# Side-chain requirements of a minibinder against RNA polymerase subunit sigma-24

A protein surface that mixes hydrocarbon with charge poses a chemical problem: a partner must cover the nonpolar groups without stripping water from charges it cannot compensate. The largely helical site considered here, on RNA polymerase subunit sigma-24 from the Chryseobacterium group, presented such a mixture.

Target sequence: MKTKTENISDKELLELCSSGDNSGYSLLYHRYSKAIFNSIFRILNDREDAEDILQEVFVKAFSEIKSLKNVESFGGWIKRIAINQSLNFLRKNKIYFSEIDDDKMLDFNDDDLEEKLAMESRVTELQNIIAEFPPQTRTIVNLFLFEEMPQEEIAKVLNIPHGTVRSYYHRAKKKIFEKLTSKEQNDRSA

The starting design was a minibinder of 65 residues with two helices.

Starting sequence: SGLTPEQKAIRRRWRRQTRRVIRITRRLIRWYERNGGDPEIAAALRAFLRGLRALLRFLRDDDDD

Modelled complex:
């Protein structure tokens, strides 16, 4: 049954809460609890913890509901609370996130996490490959990539021709690319 | 000679991924520090961001050979 409760605006539900009608709280919980749970679960990846945080989120939201300055954005407001509470939980457990502004909030999903992990591995492998180069090649590559020093300045610091720096980097870049693509293929096959 | 079409596609894909992760990581660091984050964790995030920038610079398009 598609109910008329889906047509009640958040503003109307908030007015019910303000008038002391507890049905407003129940309807807001019903409307948002699944979406909020999913947002929390994407961050925590643990059902029991997500259920605990969900309860905390709604308790906090309903205790602060009268100070809500924009009633037409209740969904966005409670999602911010949920994300902040989830990130605080991760921080207490030595996981790297904290509370964030609405305009700057990160929306983490499973694809984002996988992409970050793959990128972490790729950065590490880049550093490992550079470490294996002979000293002058290693120095040129590190100065250019990590210290962001222009190749002309590298040439001056090392007292070698600019064309030599360019040639060393070009050869290194080709070898790095070959090794990175080879290792990615092997990792996928394993 | 230059990269194959397949290698250029890989470089383009990795460049796009790297830019996206850089954007996310910068926003996370700003959020974390503004909200009283642990300095050691913030430093680790900044080291990771530095590595991402190096990787992005590595992935830049060269002149077409």

All structures and effects on binding described here were computed, and none was measured in a laboratory. Each candidate was made from the best design so far, termed the reference, and compared with it.

## The inward faces of the two helices

Under V21R/R34Y, interaction with the target was predicted to be strongly favoured. In the binder's first helix, Val21 had rested against target Glu115 and Met119. Arg21 kept Met119, reached Lys116 and formed a salt bridge with Asp111, suggesting that a long aliphatic stem with a cationic tip suited this acidic patch. Position 34 made no persistent contact in either form. The binder also shifted, bringing its Phe48 onto target Met119 and its Arg50 to target Glu147. Neither change was tested alone, and both were carried forward.

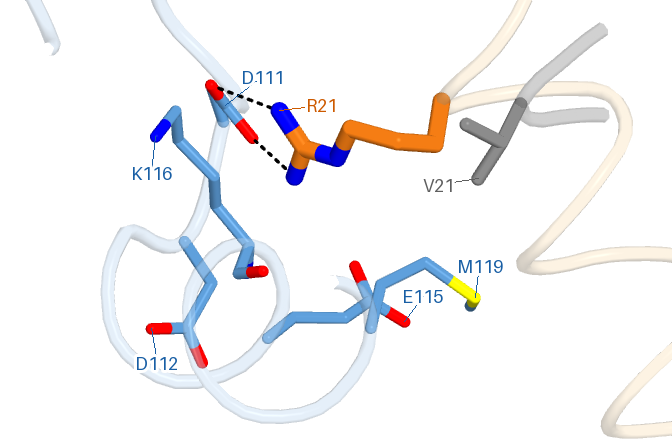
V21R beside target Asp111, Glu115, Lys116 and Met119, with the old side chain in grey, the new in orange and target residues in blue. Each close-up shows one of several predicted models, with close polar atoms joined by dashes; the text follows the consensus of the predictions, so the two can differ.

With L28I/F58G introduced, the reference remained by far the better predicted binder. Binder Leu28 had contacted target Phe108, while Phe58, in the second helix, had lain among target Leu145, Lys173, Ile176 and Phe177. The candidate could not be placed reliably. Glycine plausibly emptied this pocket and loosened the helix, although L28I may have contributed.

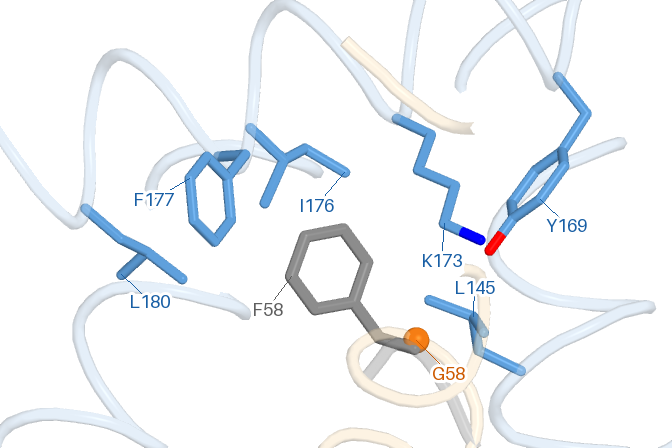
F58G superimposed on the reference pose, near target Leu145, Lys173, Ile176 and Phe177.

Calculations indicated that R27Y/A54E strongly disfavoured complex formation. Binder position 27 exchanged contact with target Phe97 for a hydrogen bond to Asn93. Binder Ala54 had fitted against target Leu145 and Phe146, whereas Glu54 kept only Phe146, and the salt bridges from binder Arg50 and Arg53 to target Glu147 and Glu148 disappeared. A carboxylate was probably ill suited to this nonpolar patch with its acidic border.

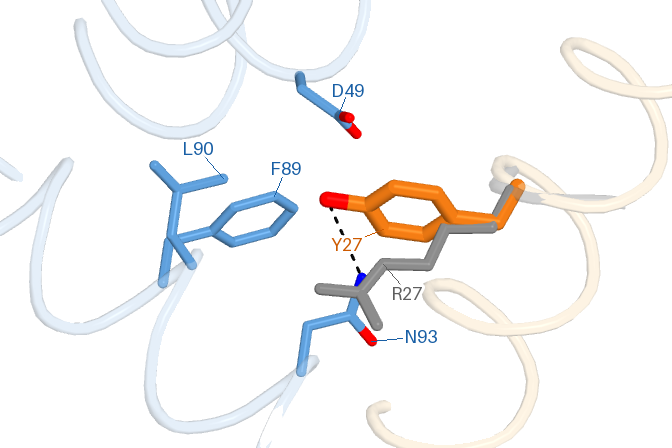
R27Y near target Phe89, Leu90 and Asn93, with the earlier binder superimposed on the new pose.

The predicted effect of Q17E/D61P was to reduce binding. In the first helix, Gln17 had hydrogen-bonded to target Arg122. Glu17 made this a salt bridge but lay close to target Glu115, where repulsion may have outweighed the gain. Binder loop position 61 had no stable contact before or after, though proline could have altered the backbone.

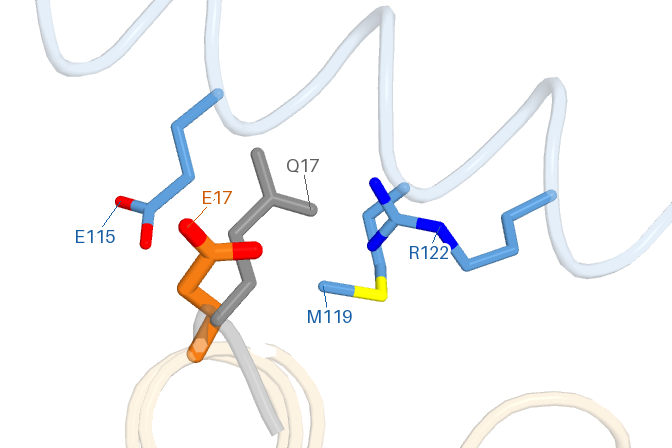
Q17E with target Glu115, Met119 and Arg122.

For A54P/R57A, computed affinity was greatly diminished. Binder Arg57 had hydrogen-bonded to the backbone of target Phe144 and lain along Phe144, Leu145 and Glu148; alanine merely grazed Leu145. Binder Pro54 retained the contacts of Ala54 but may have distorted the second helix, whose Arg50 lost its salt bridge. Either change could have been responsible.

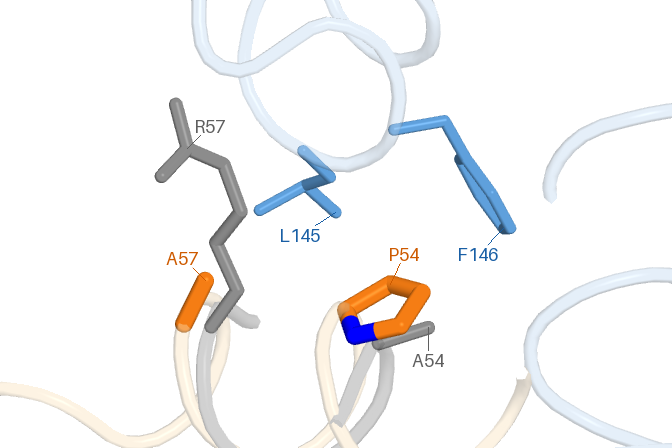
A54P/R57A beside target Leu145 and Phe146, with the earlier binder superimposed on the new pose.

The Q17R candidate was predicted to bind worse. Binder Arg17 gave up the hydrogen bond to target Arg122 and only brushed Glu115 and Met119, while the bridge from binder Arg50 to target Glu147 was lost. Together with the glutamate candidate, this suggested that a neutral amide suited a position between opposite charges.

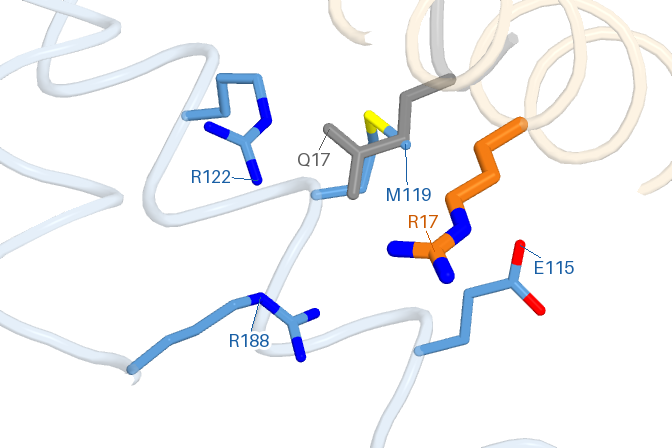
Q17R with target Glu115, Met119, Arg122 and Arg188.

## The binder's tail and the surface around target Phe177

Under D65Q, the modelled interaction was essentially unaffected. The binder's terminal residue moved from marginal contact with target Arg166 and His170 to equally marginal contact with Phe144, so its charge appeared to matter little. The reference was retained.

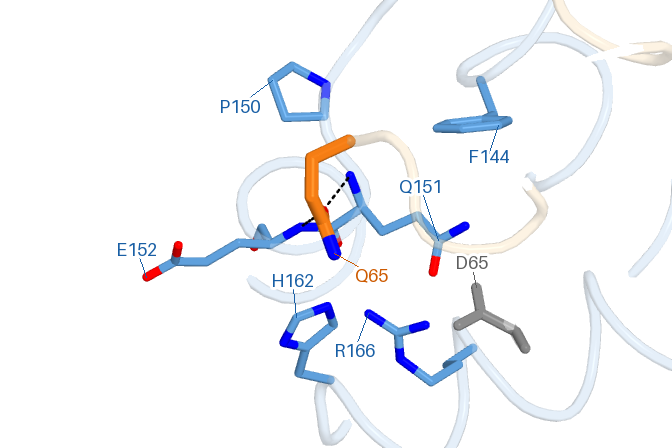
D65Q near target Phe144 and Arg166, with the earlier binder superimposed on the new pose.

With F58L introduced, the reference was outperformed in predicted binding. Binder Leu58 kept target Leu145, Lys173 and Ile176, and after a shift in pose, binder Leu59 took over the contact with target Phe177. The smaller, still hydrophobic side chain may have let the second helix settle more comfortably. This candidate became the reference.

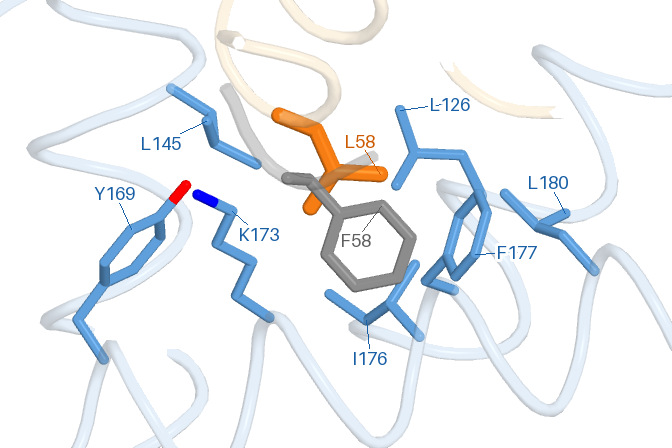
F58L among target Leu145, Lys173, Ile176 and Phe177.

Calculations indicated that W14D/R53Y heavily disfavoured complex formation. Trp14, in the first helix, had spanned target Arg122, Phe177, Leu180, Thr181 and Glu184, and Arg53, in the second, had paired with target Glu148. No dependable arrangement emerged for the candidate. Replacing a broad ring with a small anion was a likely cause, but could not be separated from removal of the arginine.

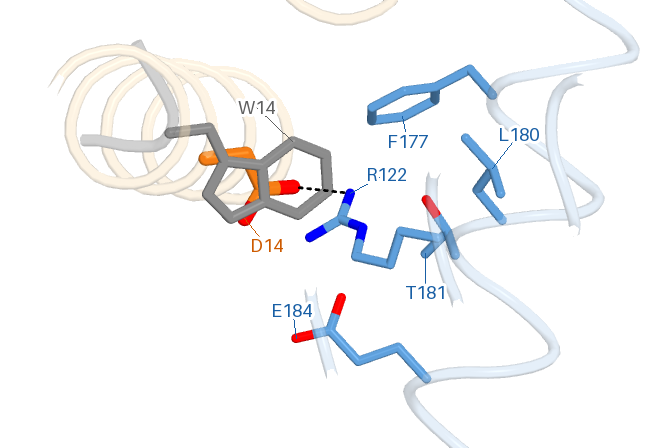
W14D with target Arg122, Phe177, Leu180, Thr181 and Glu184.

## The charged margins

The R30L change did essentially nothing to predicted binding and was not kept. In the first helix, Arg30 had formed salt bridges with target Asp46 and Asp49 and a hydrogen bond to the Leu44 backbone; leucine found no lasting partner. Binder Arg26 also lost target Glu48, while binder Trp31 gained target Phe108. Either these polar contacts were worth little or the new packing compensated.

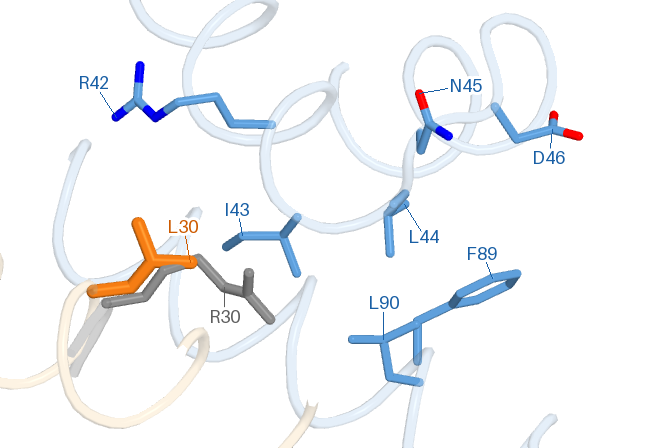
R30L near target Leu44, Asn45 and Asp46.

For T18M/D62W, computed affinity fell far below that of the reference. Binder position 18 stayed on target Met119. In the tail, Asp62 had scarcely reached target Lys173, whereas tryptophan lay against Lys173, Lys174 and Phe177. In the shifted pose, binder Arg13 approached the like charge of target Arg122 and binder Arg26 lost its salt bridge, but the contacts did not clearly explain so large a decline.

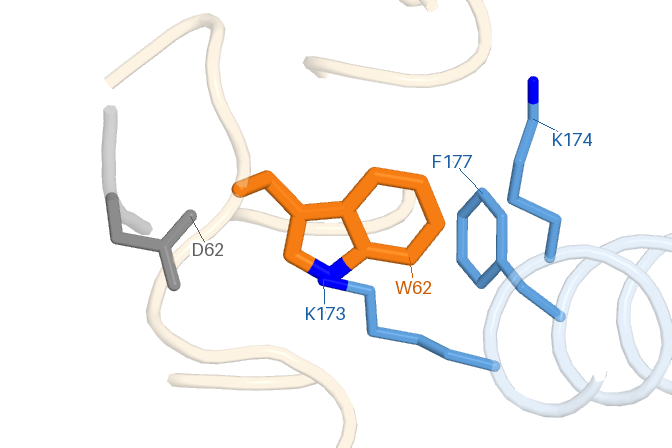
D62W beside target Lys173, Lys174 and Phe177, with the earlier binder superimposed on the new pose.

## The patches around target Arg122, Phe146 and Phe177

The W14L candidate was expected to bind worse. Of the target surface that tryptophan had covered, leucine retained only Arg122. Binder Gln17 also lost its hydrogen bond, and binder Leu55 parted from target Arg122 and Leu126. Hydrophobicity alone thus seemed insufficient at position 14.

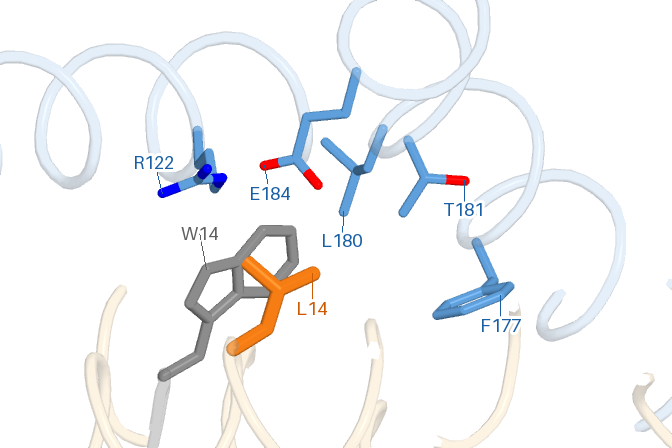
W14L with target Arg122, Phe177, Leu180, Thr181 and Glu184.

Under R50K, the predicted interaction was about the same, and the reference stood. In that reference, binder Arg50 only skimmed target Phe146; lysine lay against this ring and paired with Glu147. Loss of the bridge between binder Arg26 and target Glu48 may have offset any gain.

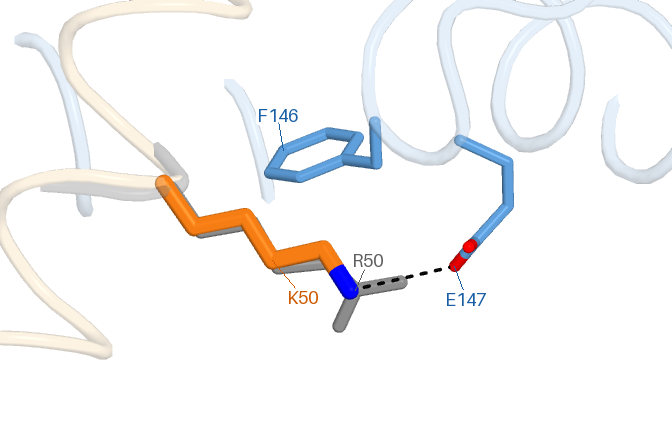
R50K beside target Phe146 and Glu147, with the earlier binder superimposed on the new pose.

With R11W introduced, the reference remained the better predicted binder. Both side chains met target Phe177 from the first helix, but binder Trp14 now lost that ring, binder Ile10 lost target Thr181, and binder Arg26 lost its salt bridge. The bulky indole may have displaced its neighbours.

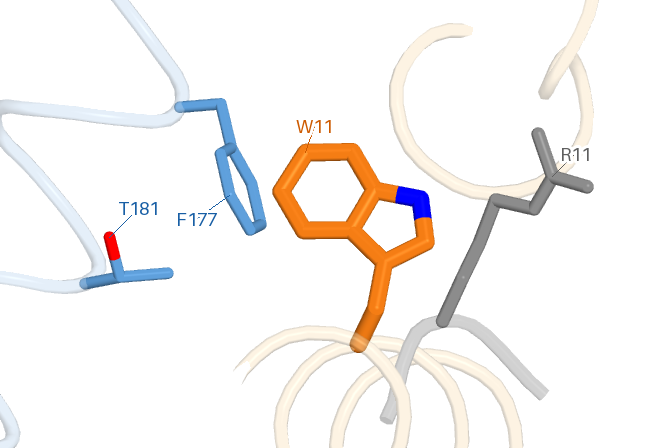
R11W with target Phe177 and Thr181.

## The surface from target Phe108 to Leu126

Calculations indicated that L28Q/Y34R favoured complex formation. Binder Leu28 had no persistent contact in the current reference, whereas Gln28 lay against target Phe108 and hydrogen-bonded to Asp111. Position 34 returned to its original arginine, still without a stable partner, and binder Arg26 lost target Glu48. An amide able to serve both an aromatic and an acidic neighbour was the likelier explanation, though it was not isolated. Both changes entered the reference.

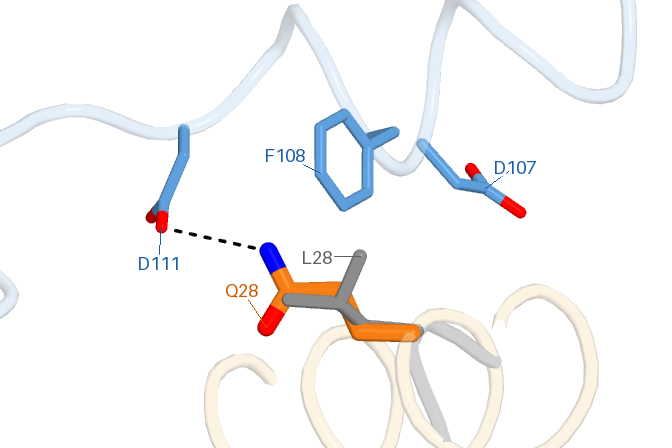
L28Q near target Asp107, Phe108 and Asp111, with the earlier binder superimposed on the new pose.

The W14F change made little difference to modelled binding and was not adopted. Phenylalanine kept target Arg122, Thr181 and Glu184 but relinquished Phe177 and Leu180, while binder Arg13 gained a salt bridge to target Glu184. Set beside the leucine and aspartate candidates, this implied a preference for an aromatic ring.

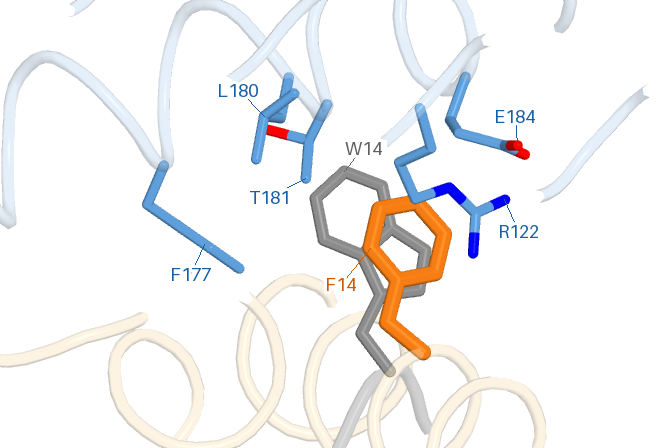
W14F with target Arg122, Phe177, Leu180, Thr181 and Glu184.

For E40Y/L55D, computed affinity was sharply diminished. In the second helix, Glu40 had lacked a regular partner, whereas Leu55 had nestled against target Arg122 and Leu126. The candidate had no credible bound position. The cost of burying a carboxylate at position 55 was the more probable cause, although E40Y could not be excluded.

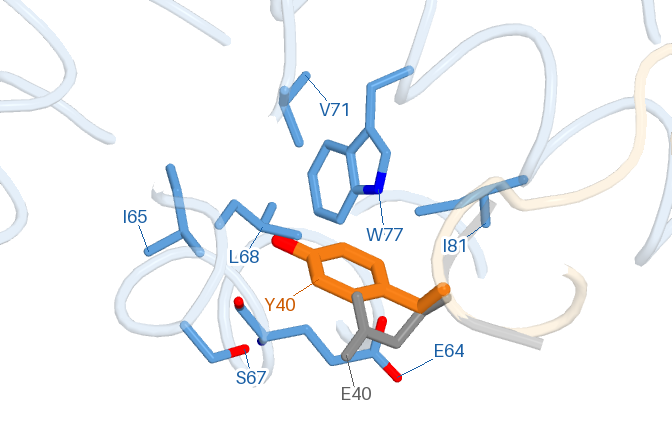
E40Y superimposed on the reference pose, near target Leu68, Val71 and Trp77.

## The interface as a whole

The best design carried V21R/L28Q/F58L and was predicted to bind far better than the start, with a confidently modelled interface.

Final sequence: SGLTPEQKAIRRRWRRQTRRRIRITRRQIRWYERNGGDPEIAAALRAFLRGLRALLRLLRDDDDD

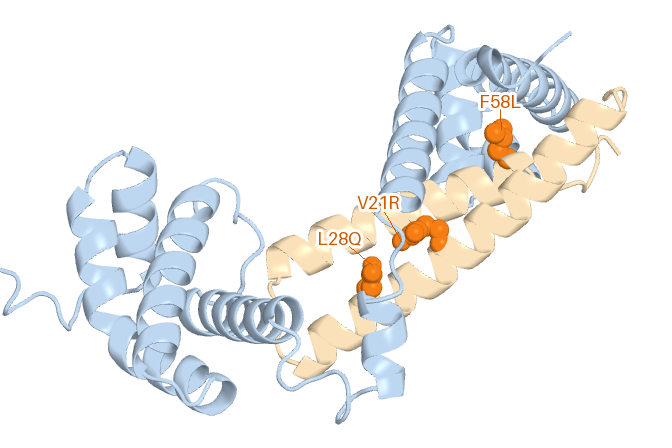
The final complex, with the target in pale blue, the binder in pale orange and the side chains of V21R/L28Q/F58L as orange spheres.

The predictions favoured a nonpolar centre on the binder: an aromatic residue at 14 against target Arg122 and Thr181, and leucine over phenylalanine at 58 against target Leu145 and Ile176. Evidence from paired changes also supported leucine at 55, alanine at 54 and an arginine at 57 long enough to reach the target backbone. Around this centre, the favoured designs had neutral glutamine at 17, with arginine at 21 and glutamine at 28 both engaging target Asp111. Binder positions 30, 50 and 65 tolerated the changes tried.

The predictions disfavoured leucine at 14, arginine at 17 and tryptophan at 11. They also went against paired changes that placed acids at 14, 17, 54 or 55, put glycine or proline in the second helix, or enlarged positions 18 and 62 together.